A minibinder against bacterial oligoendopeptidase F

We start with a 64-residue minibinder that lays its third and fourth helices, and the loop between them, across a helical surface of bacterial oligoendopeptidase F. All the structures here are predictions, and every effect on binding is computed from them rather than measured.

Here is the target sequence: MENDIKKLDSFKGHLHTSSHTLLNCLLLEEELLMTLTKLYSYASLKESTDRTNPSIQANSSKISALWTKVHTALSFIHNEILIFGEGTIEKYLTEETKLEPFRKSLLEILQKRQHTLHPLQ

And here is the starting binder: SLERLRRRVETFKSPEEAKEVLKELFGEDVFAKYLKFVERFPSEEMAFRMLKEIIRQYIDFEEQ

From the binder's third helix, Lys33, Tyr34 and Phe37 gather around target Tyr40. In the loop, Phe41 rests on target Leu33 and Met34, while Pro42 and Ser43 sit against target Glu30 and Phe102. The fourth helix begins with a salt bridge from Glu44 to target Lys104, runs past target Thr37 and Lys38, and sets Phe61 against target Leu45, Lys46 and Thr49. We compare each variant with its parent, the best design so far, which we call the incumbent. Substitutions are always in the binder.

The first variant changes Lys36 to Glu and Phe37 to Met, and predicted binding is improved. The methionine keeps the ring's contacts with target Thr37 and Trp67 and trades target Tyr40 for Leu36. The glutamate grazes target Trp67, where the lysine had no consistent partner. A flexible side chain may fit better at 37, but we cannot divide the credit. Both substitutions carry forward.

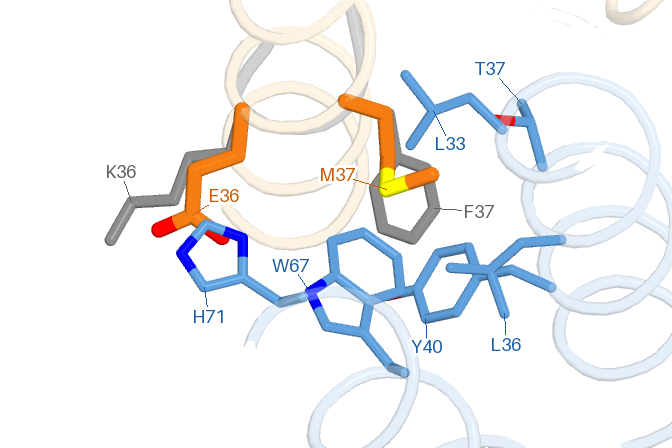
Phe37 to Met and Lys36 to Glu near target Leu36, Thr37, Tyr40 and Trp67, with old side chains gray, new ones orange and target residues blue. Dashes in these pictures mark polar contacts in a single prediction; only those that persist from model to model count as bonds in the text.

Next come Lys33 to Ile and Met50 to Phe. Predicted affinity decreases sharply. In the incumbent, the lysine lies along target Tyr40 and Trp67, and the methionine fits against target Met34, Thr37 and Lys38. Stiffer replacements may fit these surfaces poorly, though the variant cannot be placed reliably enough to tell.

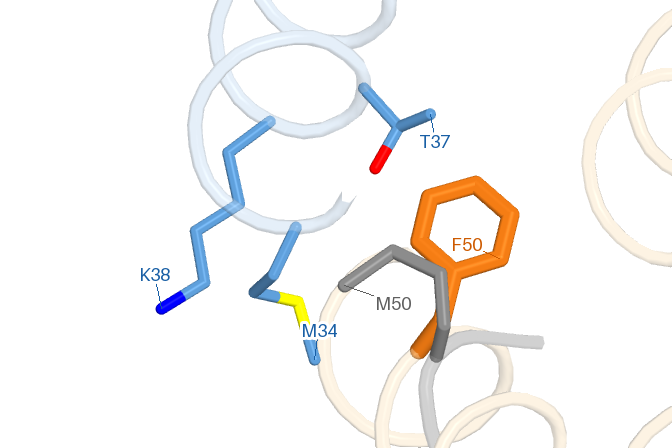
Met50 to Phe beside target Met34, Thr37 and Lys38.

With Tyr34 to Phe and Pro42 to Phe, predicted binding is greatly reduced. One substitution removes the hydroxyl that can bond to target Ser41. The other puts a large ring where proline nestles against target Glu29, Glu30 and Phe102. No trustworthy arrangement of the complex emerges, and either change could be responsible.

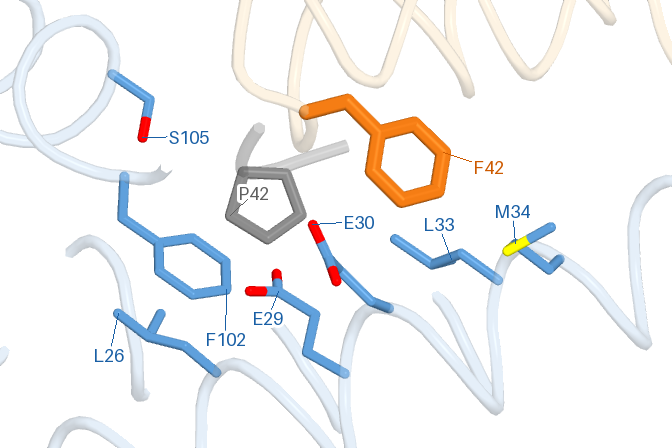
Pro42 to Phe among target Glu29, Glu30 and Phe102.

Changing Pro42 to Tyr alone is predicted to be harmful. The tyrosine reaches target Leu26, Ile77, His78, Ile81 and Ile109 and hydrogen bonds to the backbone of that histidine, but gives up target Glu30 and Phe102. Binder Glu44 also ends up near the like charge of target Glu108. The new contacts apparently do not make up for disturbing the loop's fit.

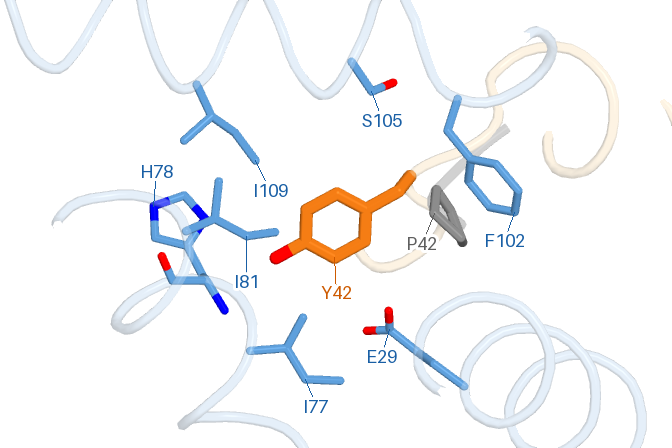
Pro42 to Tyr with target Glu29, Ile77, His78, Ile81 and Ile109.

Now take Phe41 to Asn with Phe61 to Val: predicted affinity decreases steeply. The incumbent's Phe41 covers target Leu33 and Met34, and its Phe61 covers target Tyr42, Leu45, Lys46 and Thr49. Losing both rings plausibly strips away nonpolar packing, although the variant's position is too uncertain to show new contacts.

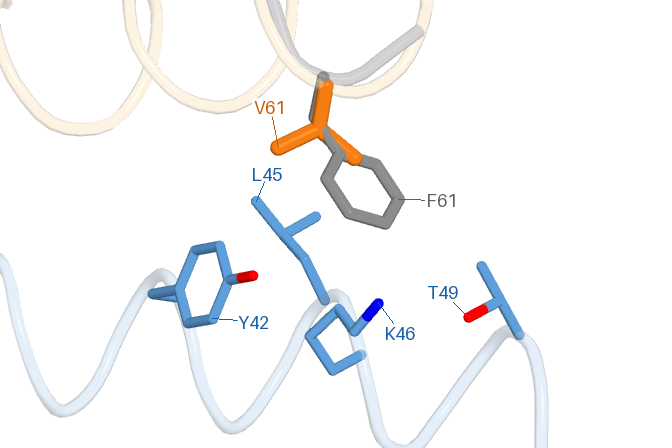
Phe61 to Val beside target Tyr42, Leu45, Lys46 and Thr49.

When we change Phe41 to Val and Glu44 to Leu, predicted binding is reduced. Valine still meets target Leu33 but falls short of Met34. Leucine still lies against target Lys104 but cannot form the salt bridge. Either loss could matter.

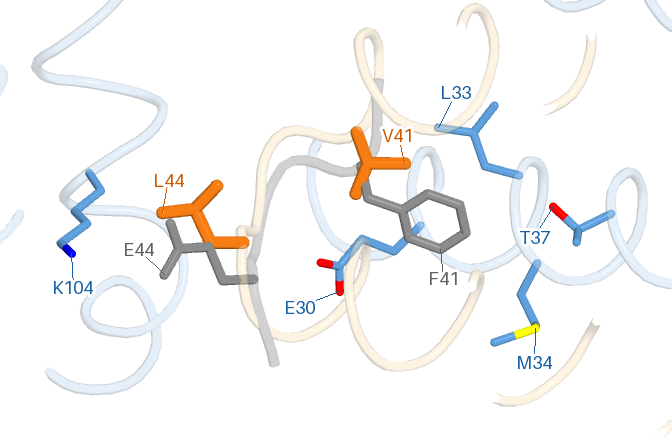
Phe41 to Val and Glu44 to Leu with target Leu33, Met34 and Lys104.

For Pro42 to Glu, predicted affinity decreases. The new carboxylate sits close to target Glu29, and binder Ser43 loses a hydrogen bond to target Glu30. Fresh hydrogen bonds form, including backbone ones to target Glu30 and Ser105, but charge repulsion and the loss of proline's rigidity probably outweigh them.

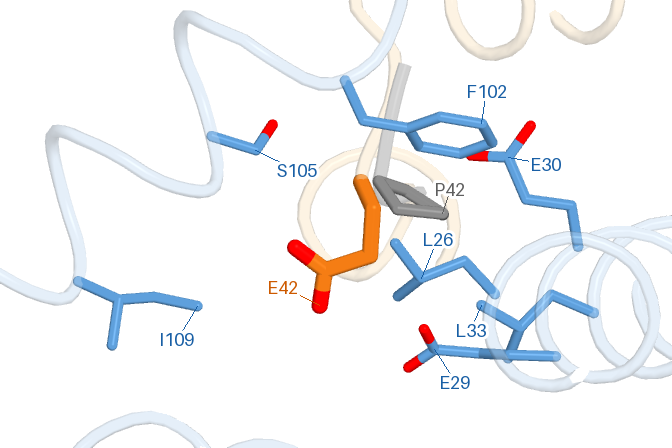
Pro42 to Glu near target Glu29, Glu30, Phe102 and Ser105.

What about Phe41 to Trp? It is predicted to be harmful. Despite its size, tryptophan keeps only target Leu33 and loses Met34. Nearby, binder Pro42 leaves target Glu29, and binder Ser43 loses its backbone hydrogen bond to target Glu30. The larger ring seems to unseat the loop.

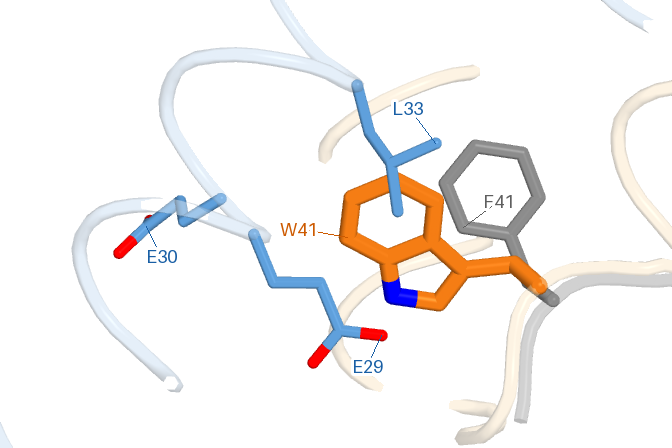
Phe41 to Trp near target Glu29, Glu30 and Leu33, with the old binder laid onto the new pose.

Combine Phe41 to His with Ile54 to His, and predicted binding is severely reduced. Polar rings replace hydrophobic side chains, the first of which lay on target Leu33 and Met34 and the second on target Thr37. Burying the histidines may be costly, but there is no dependable model of the complex to check.

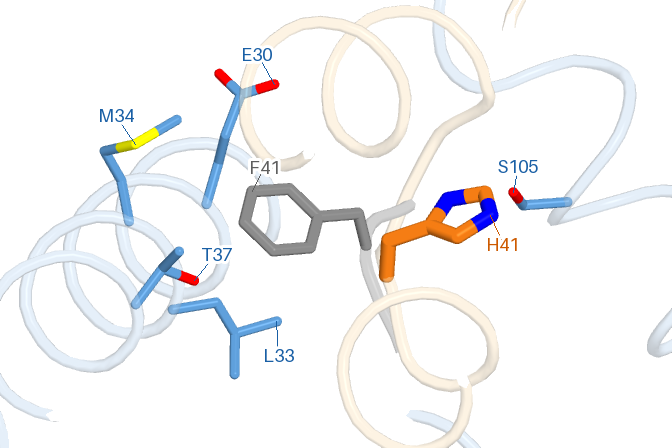
Phe41 to His beside target Leu33, Met34 and Thr37.

Pairing Arg40 to Tyr with Ile54 to His decreases predicted affinity. In the incumbent, the arginine forms a salt bridge with target Glu29 and a hydrogen bond to the backbone of target Leu74. The tyrosine instead bonds to target His71 and leans on target Leu33 and Trp67. The new histidine keeps target Thr37 and adds Ser41. The cost could lie in the lost bridge or in polarity at 54.

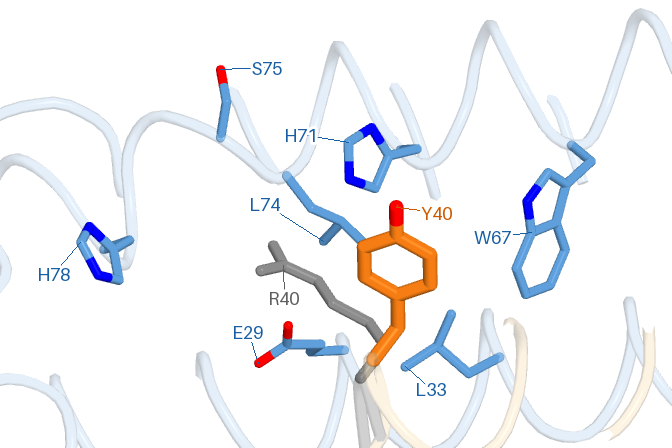
Arg40 to Tyr among target Glu29, Leu33, Trp67, His71 and Leu74.

Tyr34 to Ser leaves predicted binding essentially unchanged. Serine only brushes target Tyr40 and loses the hydrogen bond to target Ser41, while binder Val30 settles against target Ser44 and binder Arg40 bonds to target His71. The tyrosine looks dispensable, perhaps because such adjustments compensate. The incumbent stays as it is.

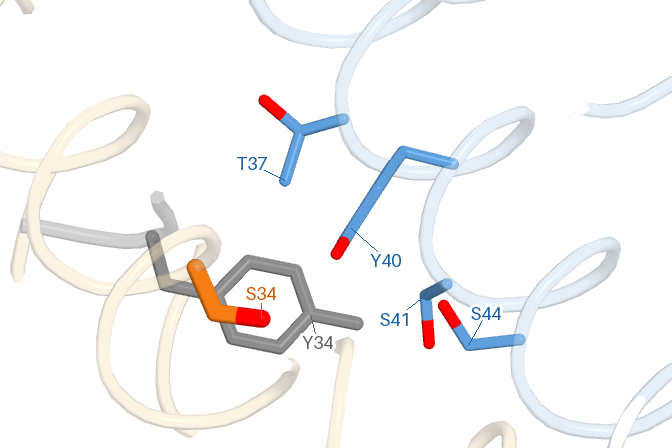
Tyr34 to Ser beside target Tyr40, Ser41 and Ser44.

Together, Tyr34 to Ala and Arg40 to Lys are predicted to be harmful. Alanine scarcely reaches target Tyr40, and lysine rests on target His71 without the arginine's links to target Glu29, Leu33 and Leu74. Since serine is tolerated at 34, we might suspect the lysine, but alanine is not serine, and the cause remains open.

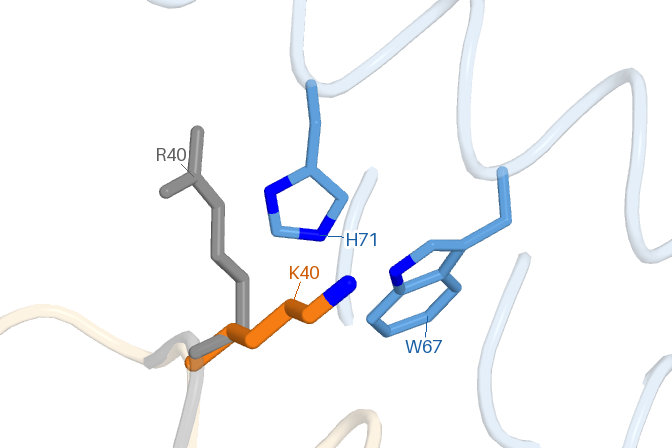
Arg40 to Lys near target Trp67 and His71, with the old binder laid onto the new pose.

With Met37 to Trp, predicted binding is reduced. Tryptophan retains target Leu36, Thr37 and Trp67 and even adds target Tyr40, so the contacts do not explain the result. The site may simply prefer a slimmer, more adaptable side chain.

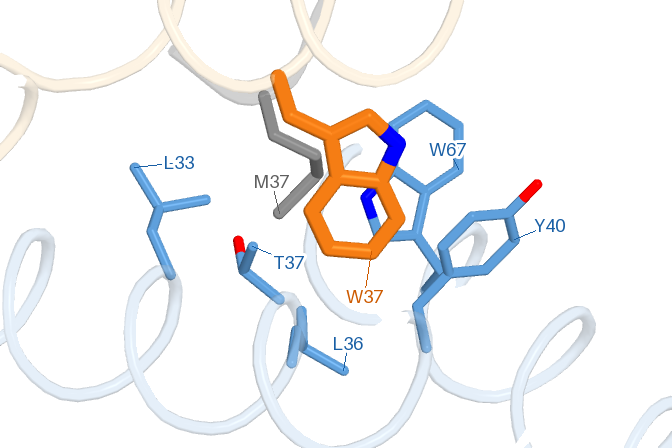
Met37 to Trp among target Leu36, Thr37, Tyr40 and Trp67.

Now we change Glu44 to Asp and Gln57 to Met, and predicted affinity increases substantially. The shorter aspartate preserves the salt bridge to target Lys104. Methionine gives up glutamine's hydrogen bond to target Ser41, but lies against that serine, keeps target Lys38 and reaches target Tyr42. Binder Ser43 loses its backbone bond to target Glu30. Broader nonpolar packing at 57 is an attractive explanation, though neither substitution is tested alone. Both enter the incumbent.

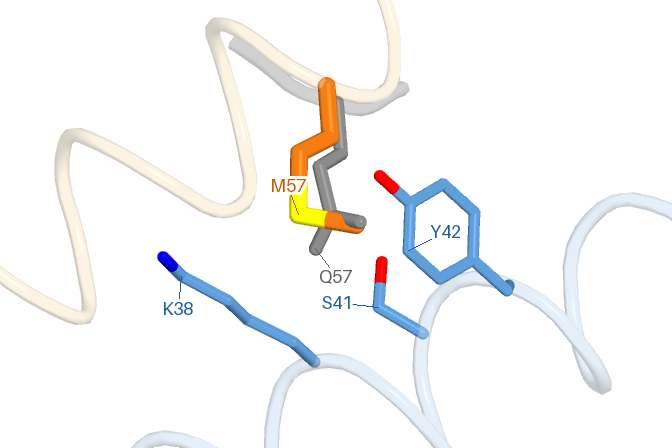
Gln57 to Met beside target Lys38, Ser41 and Tyr42.

On this background, Phe41 to Val with Ser43 to Arg reduces predicted binding. Arginine replaces serine's hydrogen bond to target Glu30 with a salt bridge, and binder Arg40 gains one to target Glu29. Valine, however, again misses target Met34, and binder Pro42 slips off target Glu29. Added charge pairs do not appear to replace the loop's packing.

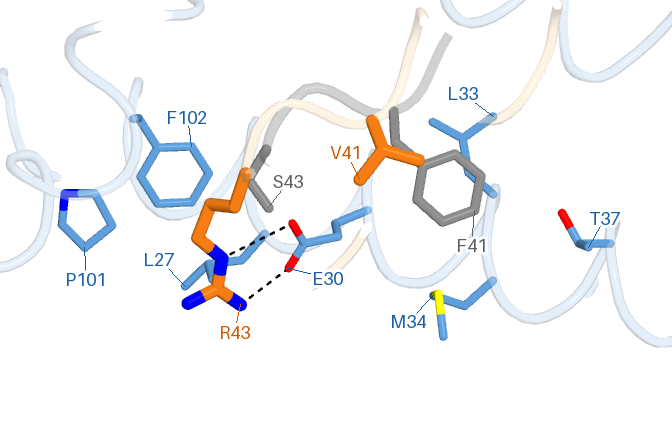
Ser43 to Arg and Phe41 to Val with target Glu30, Leu33, Met34 and Phe102.

Arg40 to Ala, on its own, is predicted to be helpful. In the current incumbent the arginine merely rests on target His71, with no salt bridge. Alanine tucks against target Trp67, while binder Lys33 gains a hydrogen bond to target Ser64 and binder Tyr58 meets target Leu45. Removing a long, unpaired charged side chain may let the helices settle better. We carry the alanine forward.

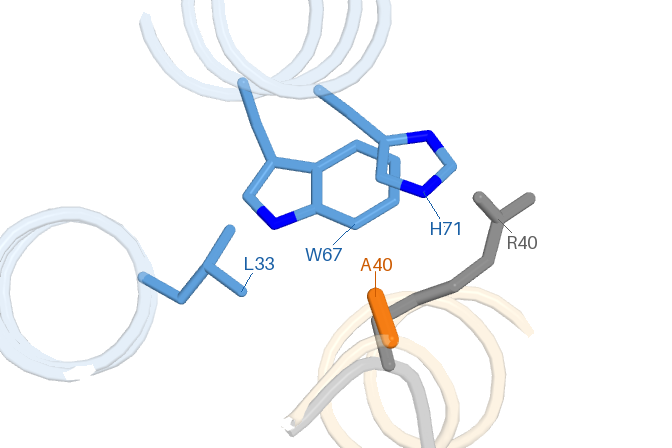
Arg40 to Ala near target Leu33, Trp67 and His71.

With Met50 to Asp and Phe61 to Trp, predicted affinity decreases markedly. Aspartate brings a charge to the spot where methionine covers target Met34, Thr37 and Lys38, and tryptophan adds bulk where phenylalanine meets target Leu45, Lys46 and Thr49. Buried charge or crowding could be the cause, but the prediction finds no convincing placement.

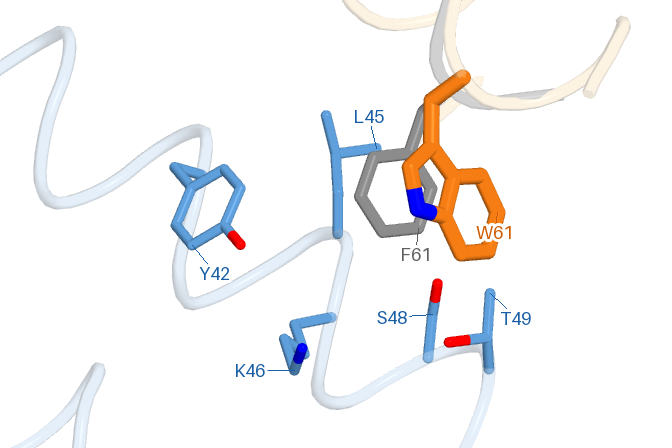
Phe61 to Trp near target Leu45, Lys46 and Thr49, with the variant laid onto the earlier design's pose.

Changing Val30 to Ile is predicted to be harmless, with no clear gain. Valine skims target Tyr40 and Ser44, and isoleucine skims only the serine. The position seems too peripheral for an extra carbon to matter, and the incumbent keeps valine.

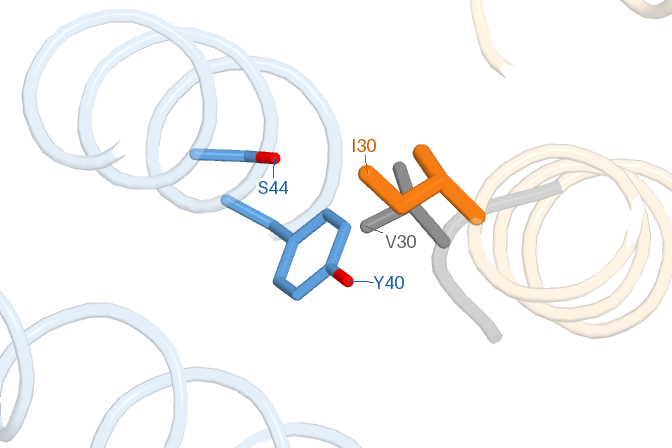
Val30 to Ile beside target Tyr40 and Ser44.

For Met46 to Lys, predicted binding is about unchanged. Methionine lies against target Glu30; lysine does too, adding a salt bridge to it and a contact with target Met34. The cost of taking those charges out of water may cancel the benefit. The methionine stays.

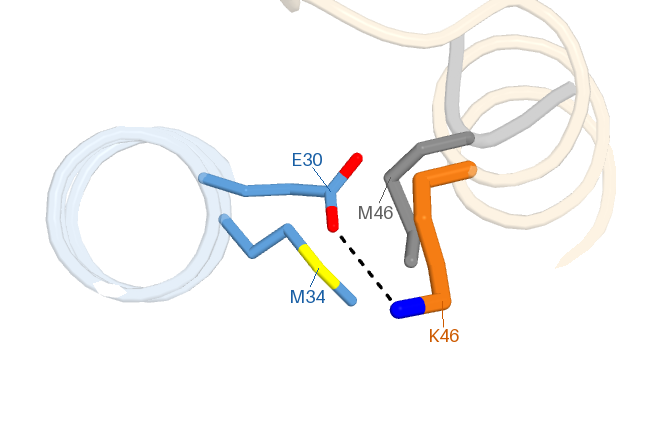
Met46 to Lys with target Glu30 and Met34.

The best design overall therefore carries Lys36 to Glu, Phe37 to Met, Arg40 to Ala, Glu44 to Asp and Gln57 to Met. Its predicted binding is greatly improved over the start, and its interface is modelled with confidence.

Here is its sequence: SLERLRRRVETFKSPEEAKEVLKELFGEDVFAKYLEMVEAFPSDEMAFRMLKEIIRMYIDFEEQ

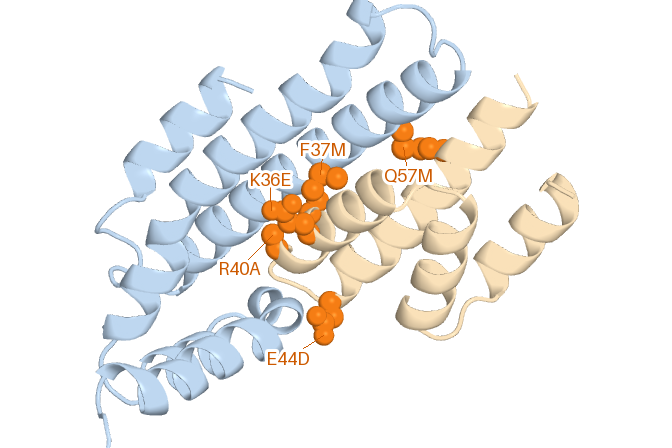
The whole final complex, with the target pale blue, the binder pale orange and the side chains that differ from the start as orange spheres.

So what does this target want from a binder? The predictions favor a well-fitted, largely nonpolar face, and the clearest evidence is in the loop. Keep binder Phe41 over target Leu33 and Met34, and binder Pro42 against target Glu29, Glu30 and Phe102, because every variant altering either fares worse. Beside them, the favored design has Ser43 bonding to target Glu30 and an acid at 44 paired with target Lys104.

Along the binder's helices, the predictions favor a small residue at 40 and flexible methionine at 37, both beside target Trp67. They also favor methionines at 50 and 57 along the target stretch from Met34 to Tyr42, and phenylalanine at 61 by target Leu45, though that evidence comes from paired substitutions. Binder positions 30, 34 and 46 each tolerate at least one alternative.

What the predictions discourage is tryptophan at 37 or 41, an aromatic ring or a negative charge at 42, and probably polar groups in place of the hydrophobic residues at 41, 50 and 54. An extra contact or salt bridge is not enough by itself to improve predicted binding; the side chain also has to suit its site and let its neighbours stay seated.